# Reshaping a nanobody against the repressor RstR

The site on RstR, a transcriptional repressor from Pseudomonadota, poses a problem of mixed chemistry. Its helices and loops set positive and negative charges beside hydrophobic side chains and exposed backbone. A binder must cover the greasy parts while replacing the hydrogen bonds that polar groups otherwise make with water.

Target sequence: MIKERIKELRSSRNLTQEDVANAMKIAKSTYIKYEKGTQSPQLETIEVMAKFYGVDISEFFDEKKPDLDLQLMSKLELINQLEKDEKESIILMIEGLIFRRQNINLSKRLA

Starting nanobody: QVQLQESGGGLVQPGGSLRLSCAASGTLFALSQMGWYRQAPGKERELVASINVRGEGIYAESVEGRFTISRDNVKNTLYLQMNSLKPEDTAMYYCRDFDGNSWGQGTQVTVSS

Co-folded model of the target and the binder:
Amino acid sequence: MIKERIKELRSSRNLTQEDVANAMKIAKSTYIKYEKGTQSPQLETIEVMAKFYGVDISEFFDEKKPDLDLQLMSKLELINQLEKDEKESIILMIEGLIFRRQNINLSKRLA
Amino acid sequence: QVQLQESGGGLVQPGGSLRLSCAASGTLFALSQMGWYRQAPGKERELVASINVRGEGIYAESVEGRFTISRDNVKNTLYLQMNSLKPEDTAMYYCRDFDGNSWGQGTQVTVSS
Repeated sequence: MIKERIKELRSSRNLTQEDVANAMKIAKSTYIKYEKGTQSPQLETIEVMAKFYGVDISEFFDEKKPDLDLQLMSKLELINQLEKDEKESIILMIEGLIFRRQNINLSKRLA
Repeated sequence: QVQLQESGGGLVQPGGSLRLSCAASGTLFALSQMGWYRQAPGKERELVASINVRGEGIYAESVEGRFTISRDNVKNTLYLQMNSLKPEDTAMYYCRDFDGNSWGQGTQVTVSS
């Protein structure tokens, strides 16, 4: 899982394994083990990778599907504390945003 | 599609400074991770500095503290400020767009007394 994310980030930027290893200041052989999954990088190493690529560290740990943002999950719990009319307003906002997203996706297919 | 043109190289004495520029034409410069490579005679091309889309730079150990990579997303230009230059820094310097897999043609930096 993490090995696939590591390889995907490098490949999408057309970088060699040596390029990334040098940027991380580690041996190429060690980096290759991370991509093969025969050795797991420590959290500190993952933080350097995240900085190198300019991505959030969560990109290395999150599953693609089904995937709910932990911040979003915590907001759902807070919503339960609202009054009924406030909850109804949130529901309408969500429905509107979903409708907007669907219209955007349709426009991409027609374009 | 994306074209990169380096400039700012030249002959400089040890301890001197140069500023390299890389003008990018085409789209998506602001969305690309960019970098500078160098190739000295008889050596392999090596990554010298990298800058991500957030503007954060990472440097090879040999240049850390002396070189600064930066980007101007309005002018679509990548920079490399090189201070305290050493003869070992003599090389052809190349700009690279990692996401687009594009290279510039290079600019020569020669550090010699």

Every structure and binding outcome here comes from computation, and none has been measured. Residues are numbered sequentially along each chain, without an antibody numbering scheme.

In the starting model, the nanobody's CDR2 loop lies against target Lys51 to Val55, and its CDR3 loop covers target Arg13 to Leu15. Binder Gln33 in CDR1 links those patches, while framework Tyr37 hydrogen-bonds to target Asp19.

Each design is compared with the baseline, the best design so far. Its mutations, always in the binder, carry forward only if predicted binding improves.

## 1. N101Y

In the presence of N101Y, predicted binding appears diminished. Tyrosine rests against target Asn14 as this CDR3 asparagine does, but binder Phe98 loses its backbone hydrogen bond to Asn14. The larger ring may disturb the loop's fit.

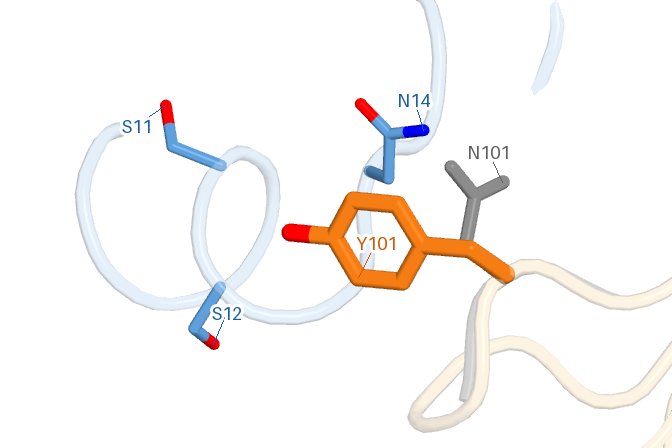
N101Y near target Ser12 and Asn14, with the old side chain gray, the new one orange and target residues blue. Throughout, dashed lines are the polar contacts of just the one model drawn; the discussion ignores those that don't recur across predictions.

## 2. D99Y

With D99Y in place, predicted binding is weaker than for the baseline. This CDR3 position trades a backbone hydrogen bond to target Asn14 for packing and a hydrogen bond with target Arg13. Losing that bond, or the negative charge, may outweigh the gain.

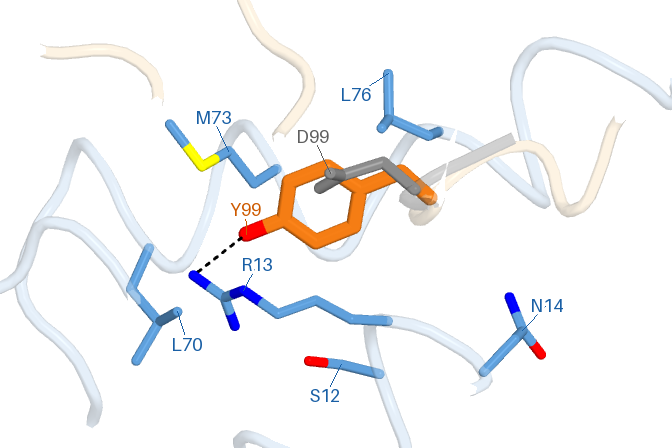
D99Y near target Ser12, Arg13 and Asn14.

## 3. R96S

Following R96S, the modelled complex shows severely impaired binding. In CDR3, Arg96 forms a salt bridge with target Asp19 and hydrogen-bonds to the backbone of target Asn14. Serine keeps neither interaction, probably because it is short and uncharged, and some CDR2 contacts slip too.

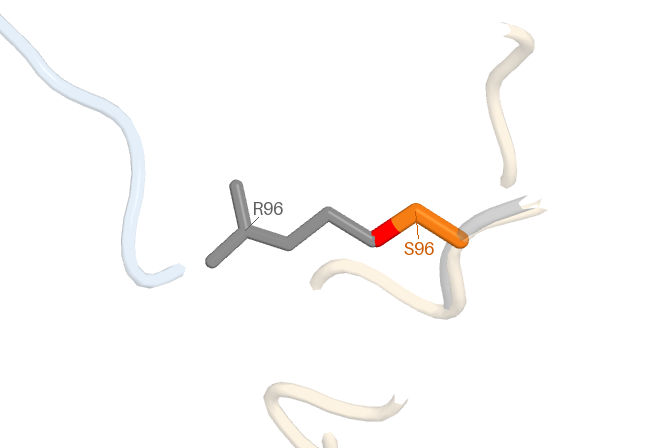
Close-up of the binder's R96S mutation.

## 4. R54K

In the presence of R54K, predicted binding appears enhanced, giving a new baseline. In CDR2, Arg54 lies against target Gly54 and Val55 and hydrogen-bonds to the former's backbone. Lysine keeps the positive charge but only grazes them, so the contacts do not explain the gain.

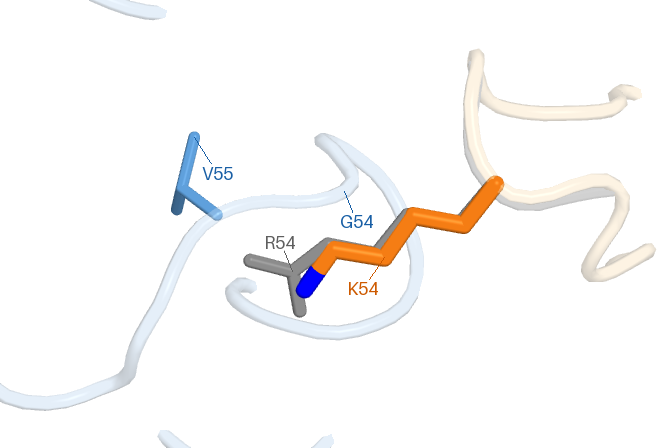
R54K beside target Gly54 and Val55.

## 5. E56D

With E56D in place, predicted binding is about the same as for the baseline. Both acidic side chains rest against target Lys51, so this CDR2 position seems to tolerate shortening by one carbon. Glu56 stays.

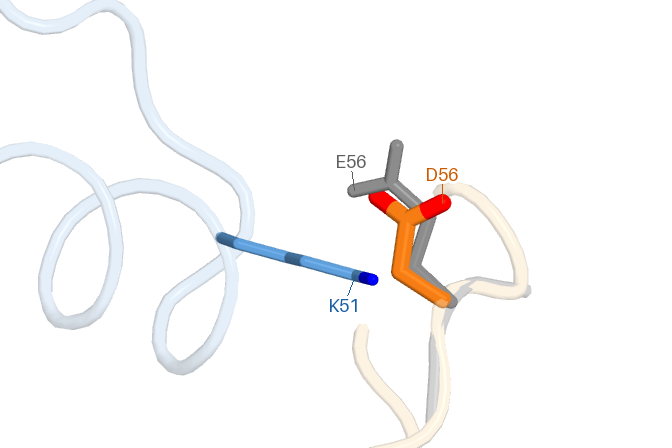
E56D beside target Lys51.

## 6. L28F, N52H, K54L, N101L

Following L28F, N52H, K54L and N101L, the modelled complex shows severely impaired binding, with no reliable arrangement of the two proteins. The mutations span all three CDRs. Replacing binder Asn52 risks its hydrogen bond to the backbone of target Lys51, but no single cause can be separated out.

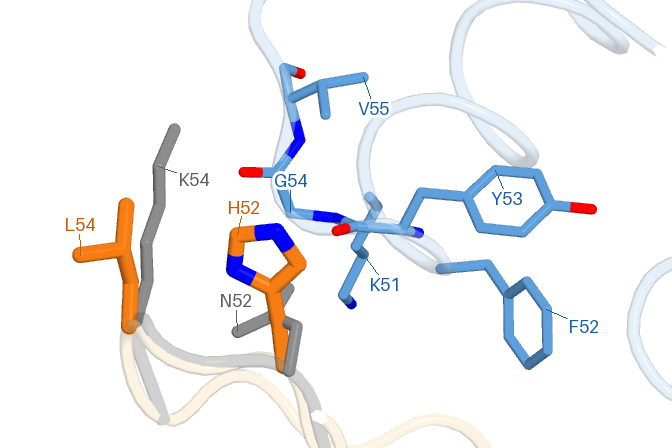
N52H and K54L, with target Lys51 through Val55.

## 7. S50W, K54Y, G57Y, D99Y

In the presence of S50W, K54Y, G57Y and D99Y, predicted binding appears greatly diminished, and the nanobody's placement becomes uncertain. CDR2 gains three aromatic rings, one replacing the small serine against target Phe52, so crowding is plausible. D99Y in CDR3 is also unfavorable alone on the starting design.

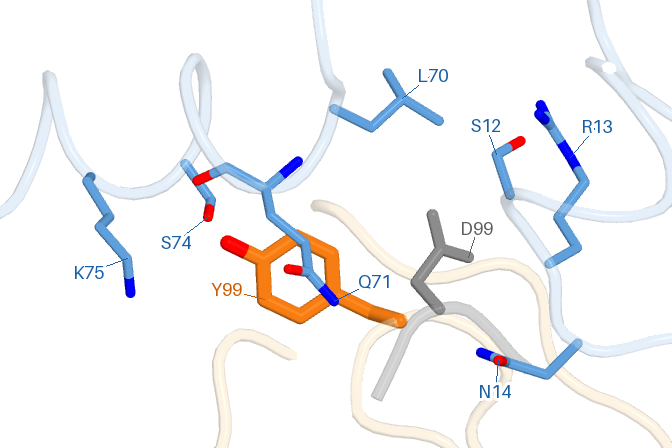
D99Y near target Arg13, Asn14, Gln71 and Lys75.

## 8. Q33E, K54Q, I58F, N101Q

With Q33E, K54Q, I58F and N101Q in place, predicted binding is far weaker than for the baseline, and no dependable docking emerges. Binder Gln33 hydrogen-bonds to target Arg13 and the backbone of target Phe52. Glutamate cannot donate a hydrogen bond to a backbone carbonyl, which may matter, although the CDR2 and CDR3 mutations could contribute.

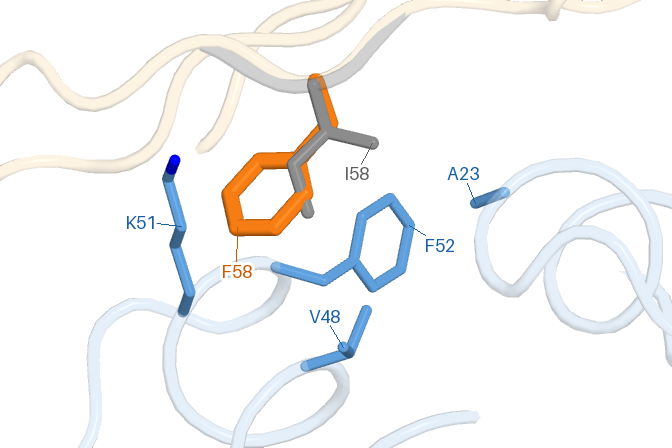
I58F near target Ala23, Lys51 and Phe52.

## 9. F98Y

Following F98Y, the modelled complex shows severely impaired binding. This CDR3 residue still lies against target Arg13 and Leu15 and keeps its backbone hydrogen bond to target Asn14, while framework Leu47 shifts from target Phe52 to Ala23. The added hydroxyl may fit poorly, but these contacts hardly explain so large a loss.

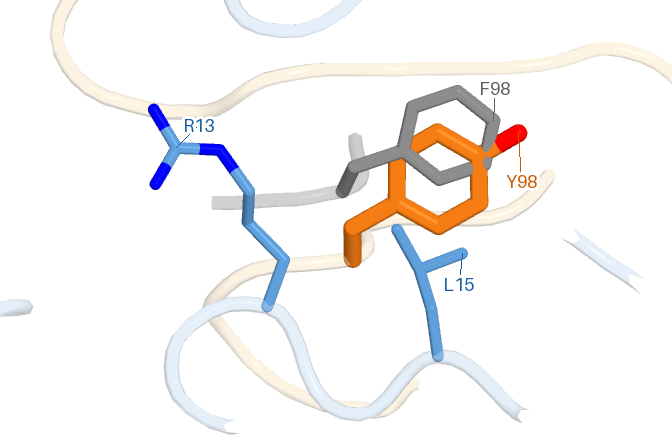
F98Y beside target Arg13 and Leu15.

## 10. L31Y, S50T, F98I, D99F

In the presence of L31Y, S50T, F98I and D99F, predicted binding appears greatly diminished. Binder Tyr31 makes no lasting contact, and Thr50 still meets target Phe52. In CDR3, Ile98 and Phe99 both lean on target Arg13, but position 98 loses its backbone hydrogen bond to target Asn14, and binder Gln33 loses its bond to Arg13. Hydrophobic contact seems a poor substitute for those bonds.

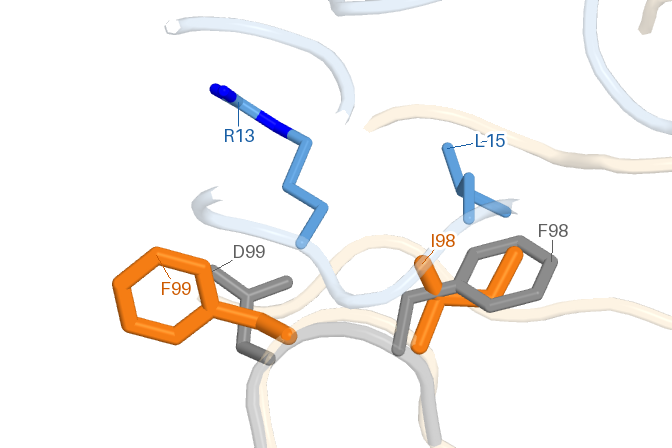
F98I and D99F near target Arg13 and Leu15.

## 11. E56I

With E56I in place, predicted binding is far weaker than for the baseline, and the model cannot place the nanobody reliably. Isoleucine removes the negative charge beside target Lys51 and branches close to the CDR2 backbone. Either could explain why it fares so differently from aspartate.

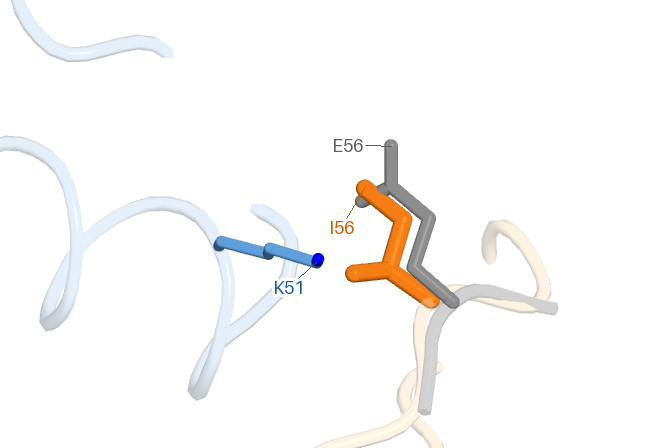
E56I beside target Lys51.

## 12. A30S, E56D, I58F

Following A30S, E56D and I58F, the modelled complex shows improved binding and becomes the baseline. Ser30 in CDR1 stays clear of the target, and Asp56 remains against target Lys51. In CDR2, Phe58 keeps isoleucine's contacts with target Lys51 and Phe52 but gives up Ala23, while binder Leu47 and Ser50 ease away from Phe52. An aromatic ring plausibly suits this patch, though the gain belongs to the combination.

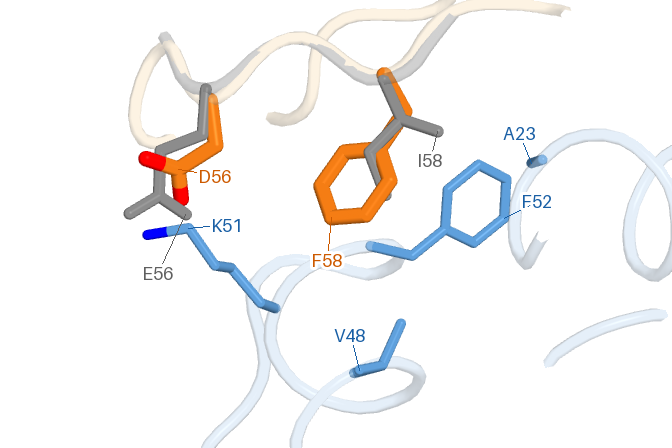
I58F and E56D near target Ala23, Lys51 and Phe52.

## 13. S50R, D56T, F98E

In the presence of S50R, D56T and F98E, predicted binding appears greatly diminished, with no trustworthy model of the interface. The mutations put charges where CDR2 faces target Phe52 and CDR3 faces target Leu15, and remove the acid beside target Lys51. Any of these could be costly.

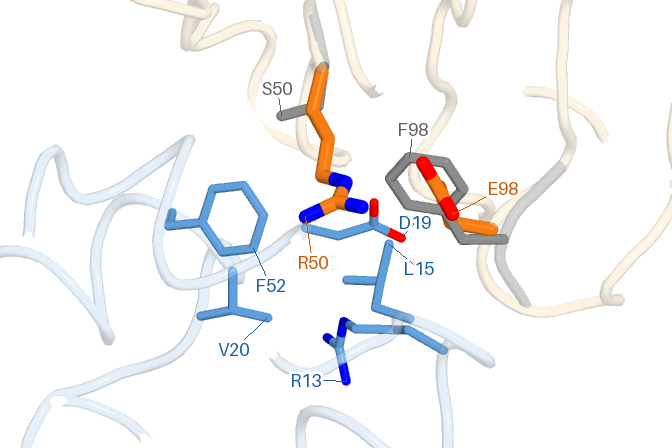
F98E and S50R near target Arg13, Leu15, Asp19 and Phe52.

## 14. L28M, F58Y, Y59V, F98R

With L28M, F58Y, Y59V and F98R in place, predicted binding is far weaker than for the baseline, and the docking is unresolved. Arg98 in CDR3 might repel target Arg13. However, the CDR2 residues that meet target Phe52 and Lys25 also change, leaving the cause open.

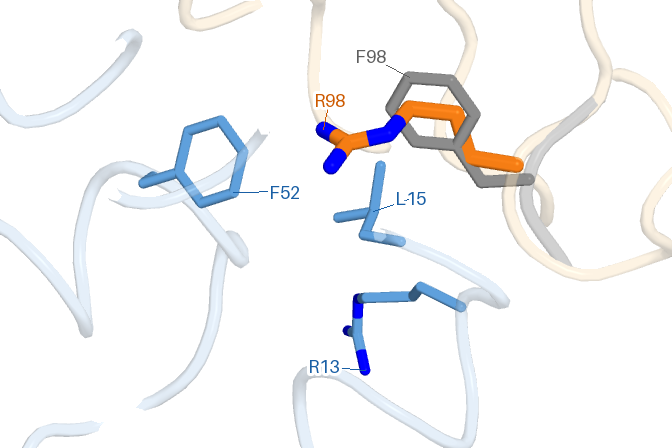
F98R near target Arg13, Leu15 and Phe52.

## 15. L28I, F29L, K54R, G55A

Following L28I, F29L, K54R and G55A, the modelled complex shows essentially unchanged binding. Restored Arg54 in CDR2 hydrogen-bonds to the backbone of target Gly54 and Val55 and forms a salt bridge with target Asp56. The other mutated residues stay off the target. The richer contacts bring no net gain, so Lys54 stays.

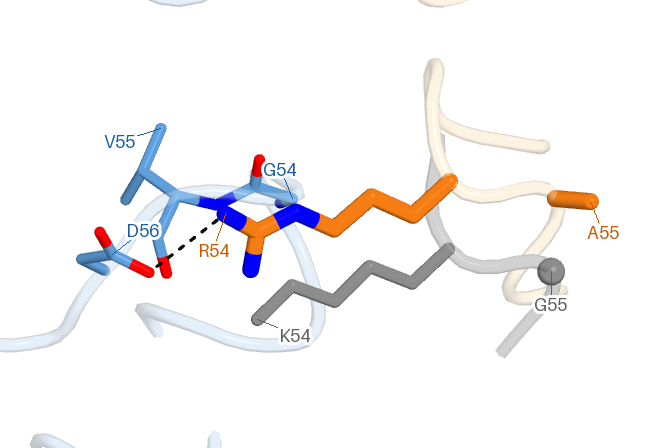
K54R and G55A near target Gly54, Val55 and Asp56.

## 16. S32H

In the presence of S32H, predicted binding appears unaffected. Neither serine nor histidine at this CDR1 position holds a lasting contact with the target, which probably explains the indifference.

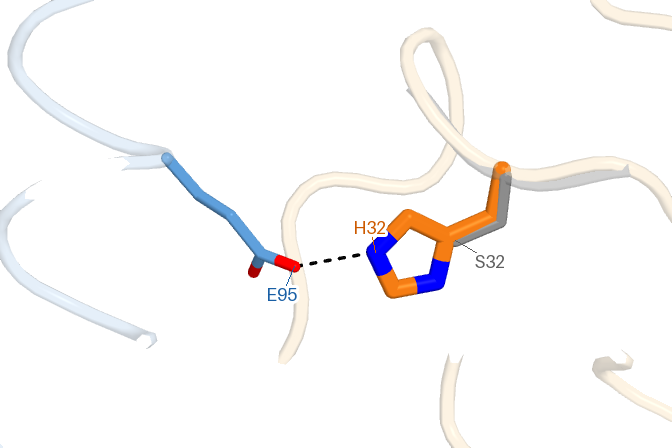
S32H with target Glu95.

## 17. G26F, D56F, Y59D, F98E

With G26F, D56F, Y59D and F98E in place, predicted binding is weaker than for the baseline. Phe26 in CDR1 stays off the target, while binder Phe56 and Glu98 keep their predecessors' contacts. Asp59 in CDR2 gains a salt bridge to target Lys25, but framework Glu64 loses its own, and framework Tyr37 lets go of target Asp19. The new charge pair thus seems only to replace an old one, while another anchor is lost.

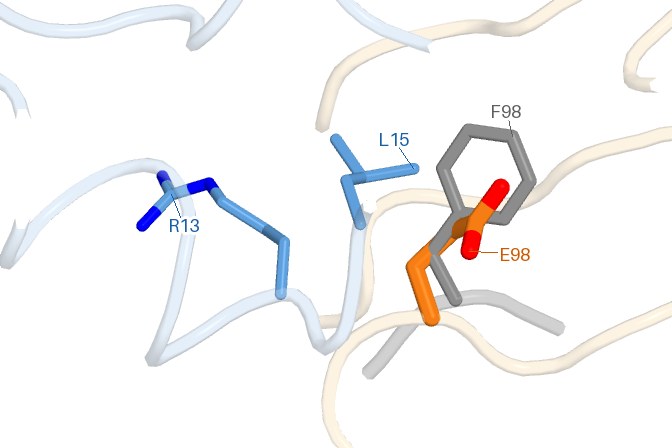
F98E beside target Arg13 and Leu15.

## 18. S32H, M34A, G57A, F58N

Following S32H, M34A, G57A and F58N, the modelled complex shows improved binding and becomes the baseline. Binder His32 only brushes target Lys75, and neither alanine holds a target contact. In CDR2, Asn58 gives up target Lys51, keeps Phe52, and both touches Ala23 and hydrogen-bonds to its backbone. Binder Asn52 gains a hydrogen bond to the backbone of target Phe52 and contact with Tyr53. Better pairing with exposed backbone may explain the gain, but no mutation can claim it alone.

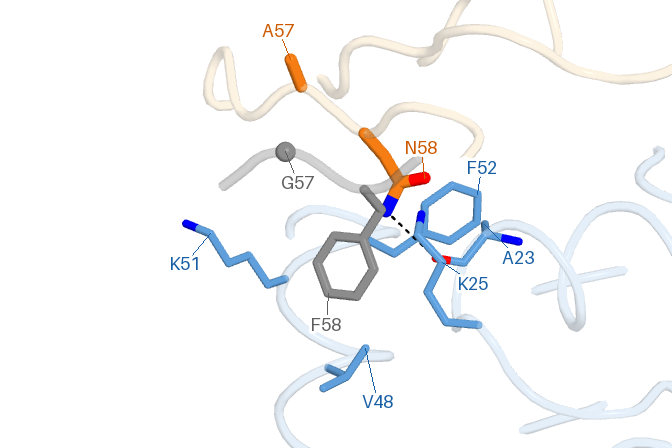
F58N and G57A near target Ala23, Lys25, Lys51 and Phe52.

## 19. N52D, R96Q, F98H

In the presence of N52D, R96Q and F98H, predicted binding appears greatly diminished, and the complex has no well-defined geometry. Asp52 in CDR2 lacks the amide that can donate hydrogen bonds to the backbone of target Lys51 and Phe52. CDR3 simultaneously loses the arginine and phenylalanine that meet target Arg13 to Leu15, so the loss may be shared.

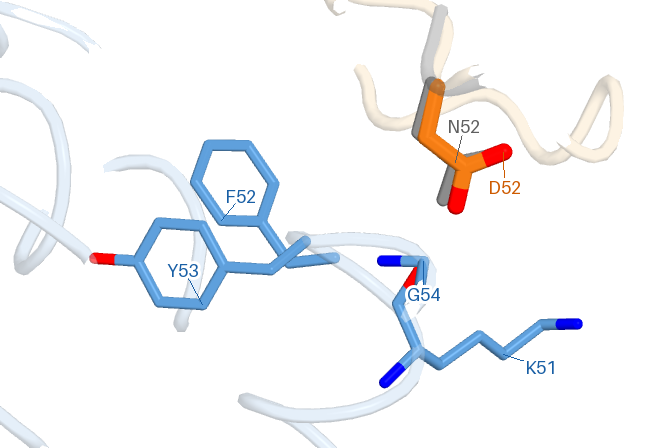
N52D near target Lys51 through Gly54.

## What the predictions favor

Design 18 is the best overall, with a confidently modelled interface and predicted binding far stronger than at the start. It carries A30S, S32H, M34A, R54K, E56D, G57A and I58N.

Final nanobody: QVQLQESGGGLVQPGGSLRLSCAASGTLFSLHQAGWYRQAPGKERELVASINVKGDANYAESVEGRFTISRDNVKNTLYLQMNSLKPEDTAMYYCRDFDGNSWGQGTQVTVSS

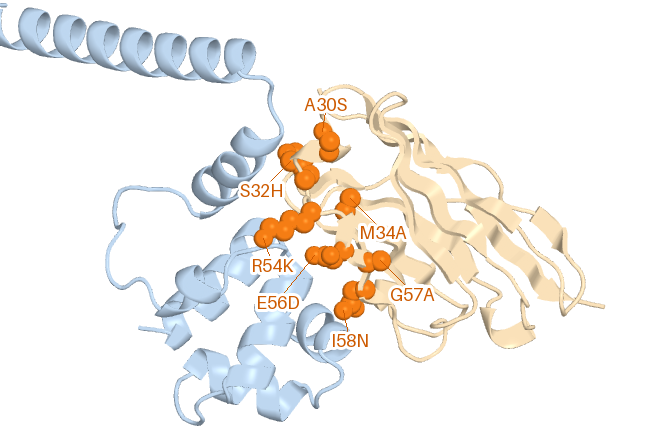
The final complex, with the target pale blue, the binder pale orange and side chains that differ from the start as orange spheres.

Around target Arg13 to Leu15, the predictions favor keeping CDR3 intact: long, positive Arg96, hydrophobic Phe98, acidic Asp99 and compact Asn101. All meet target Asn14 in the final model, where Asp99 also pairs with target Lys75. Framework Tyr37 supplies a hydrogen bond to target Asp19.

Around target Ala23, Lys51 and Phe52, they favor amides at binder positions 33, 52 and 58 to satisfy exposed backbone, although phenylalanine also serves at 58. Binder position 56 suits an acid facing target Lys51, and lysine is favored over arginine at 54 in the one direct comparison.

The predictions argue against serine at binder position 96, isoleucine at 56, and tyrosine at 98, 99 or 101. Bulky or charged replacements for Ser50 are also suspect, though they appear only in combinations. Added contacts alone are a poor guide here, so check what each mutation costs its neighbors.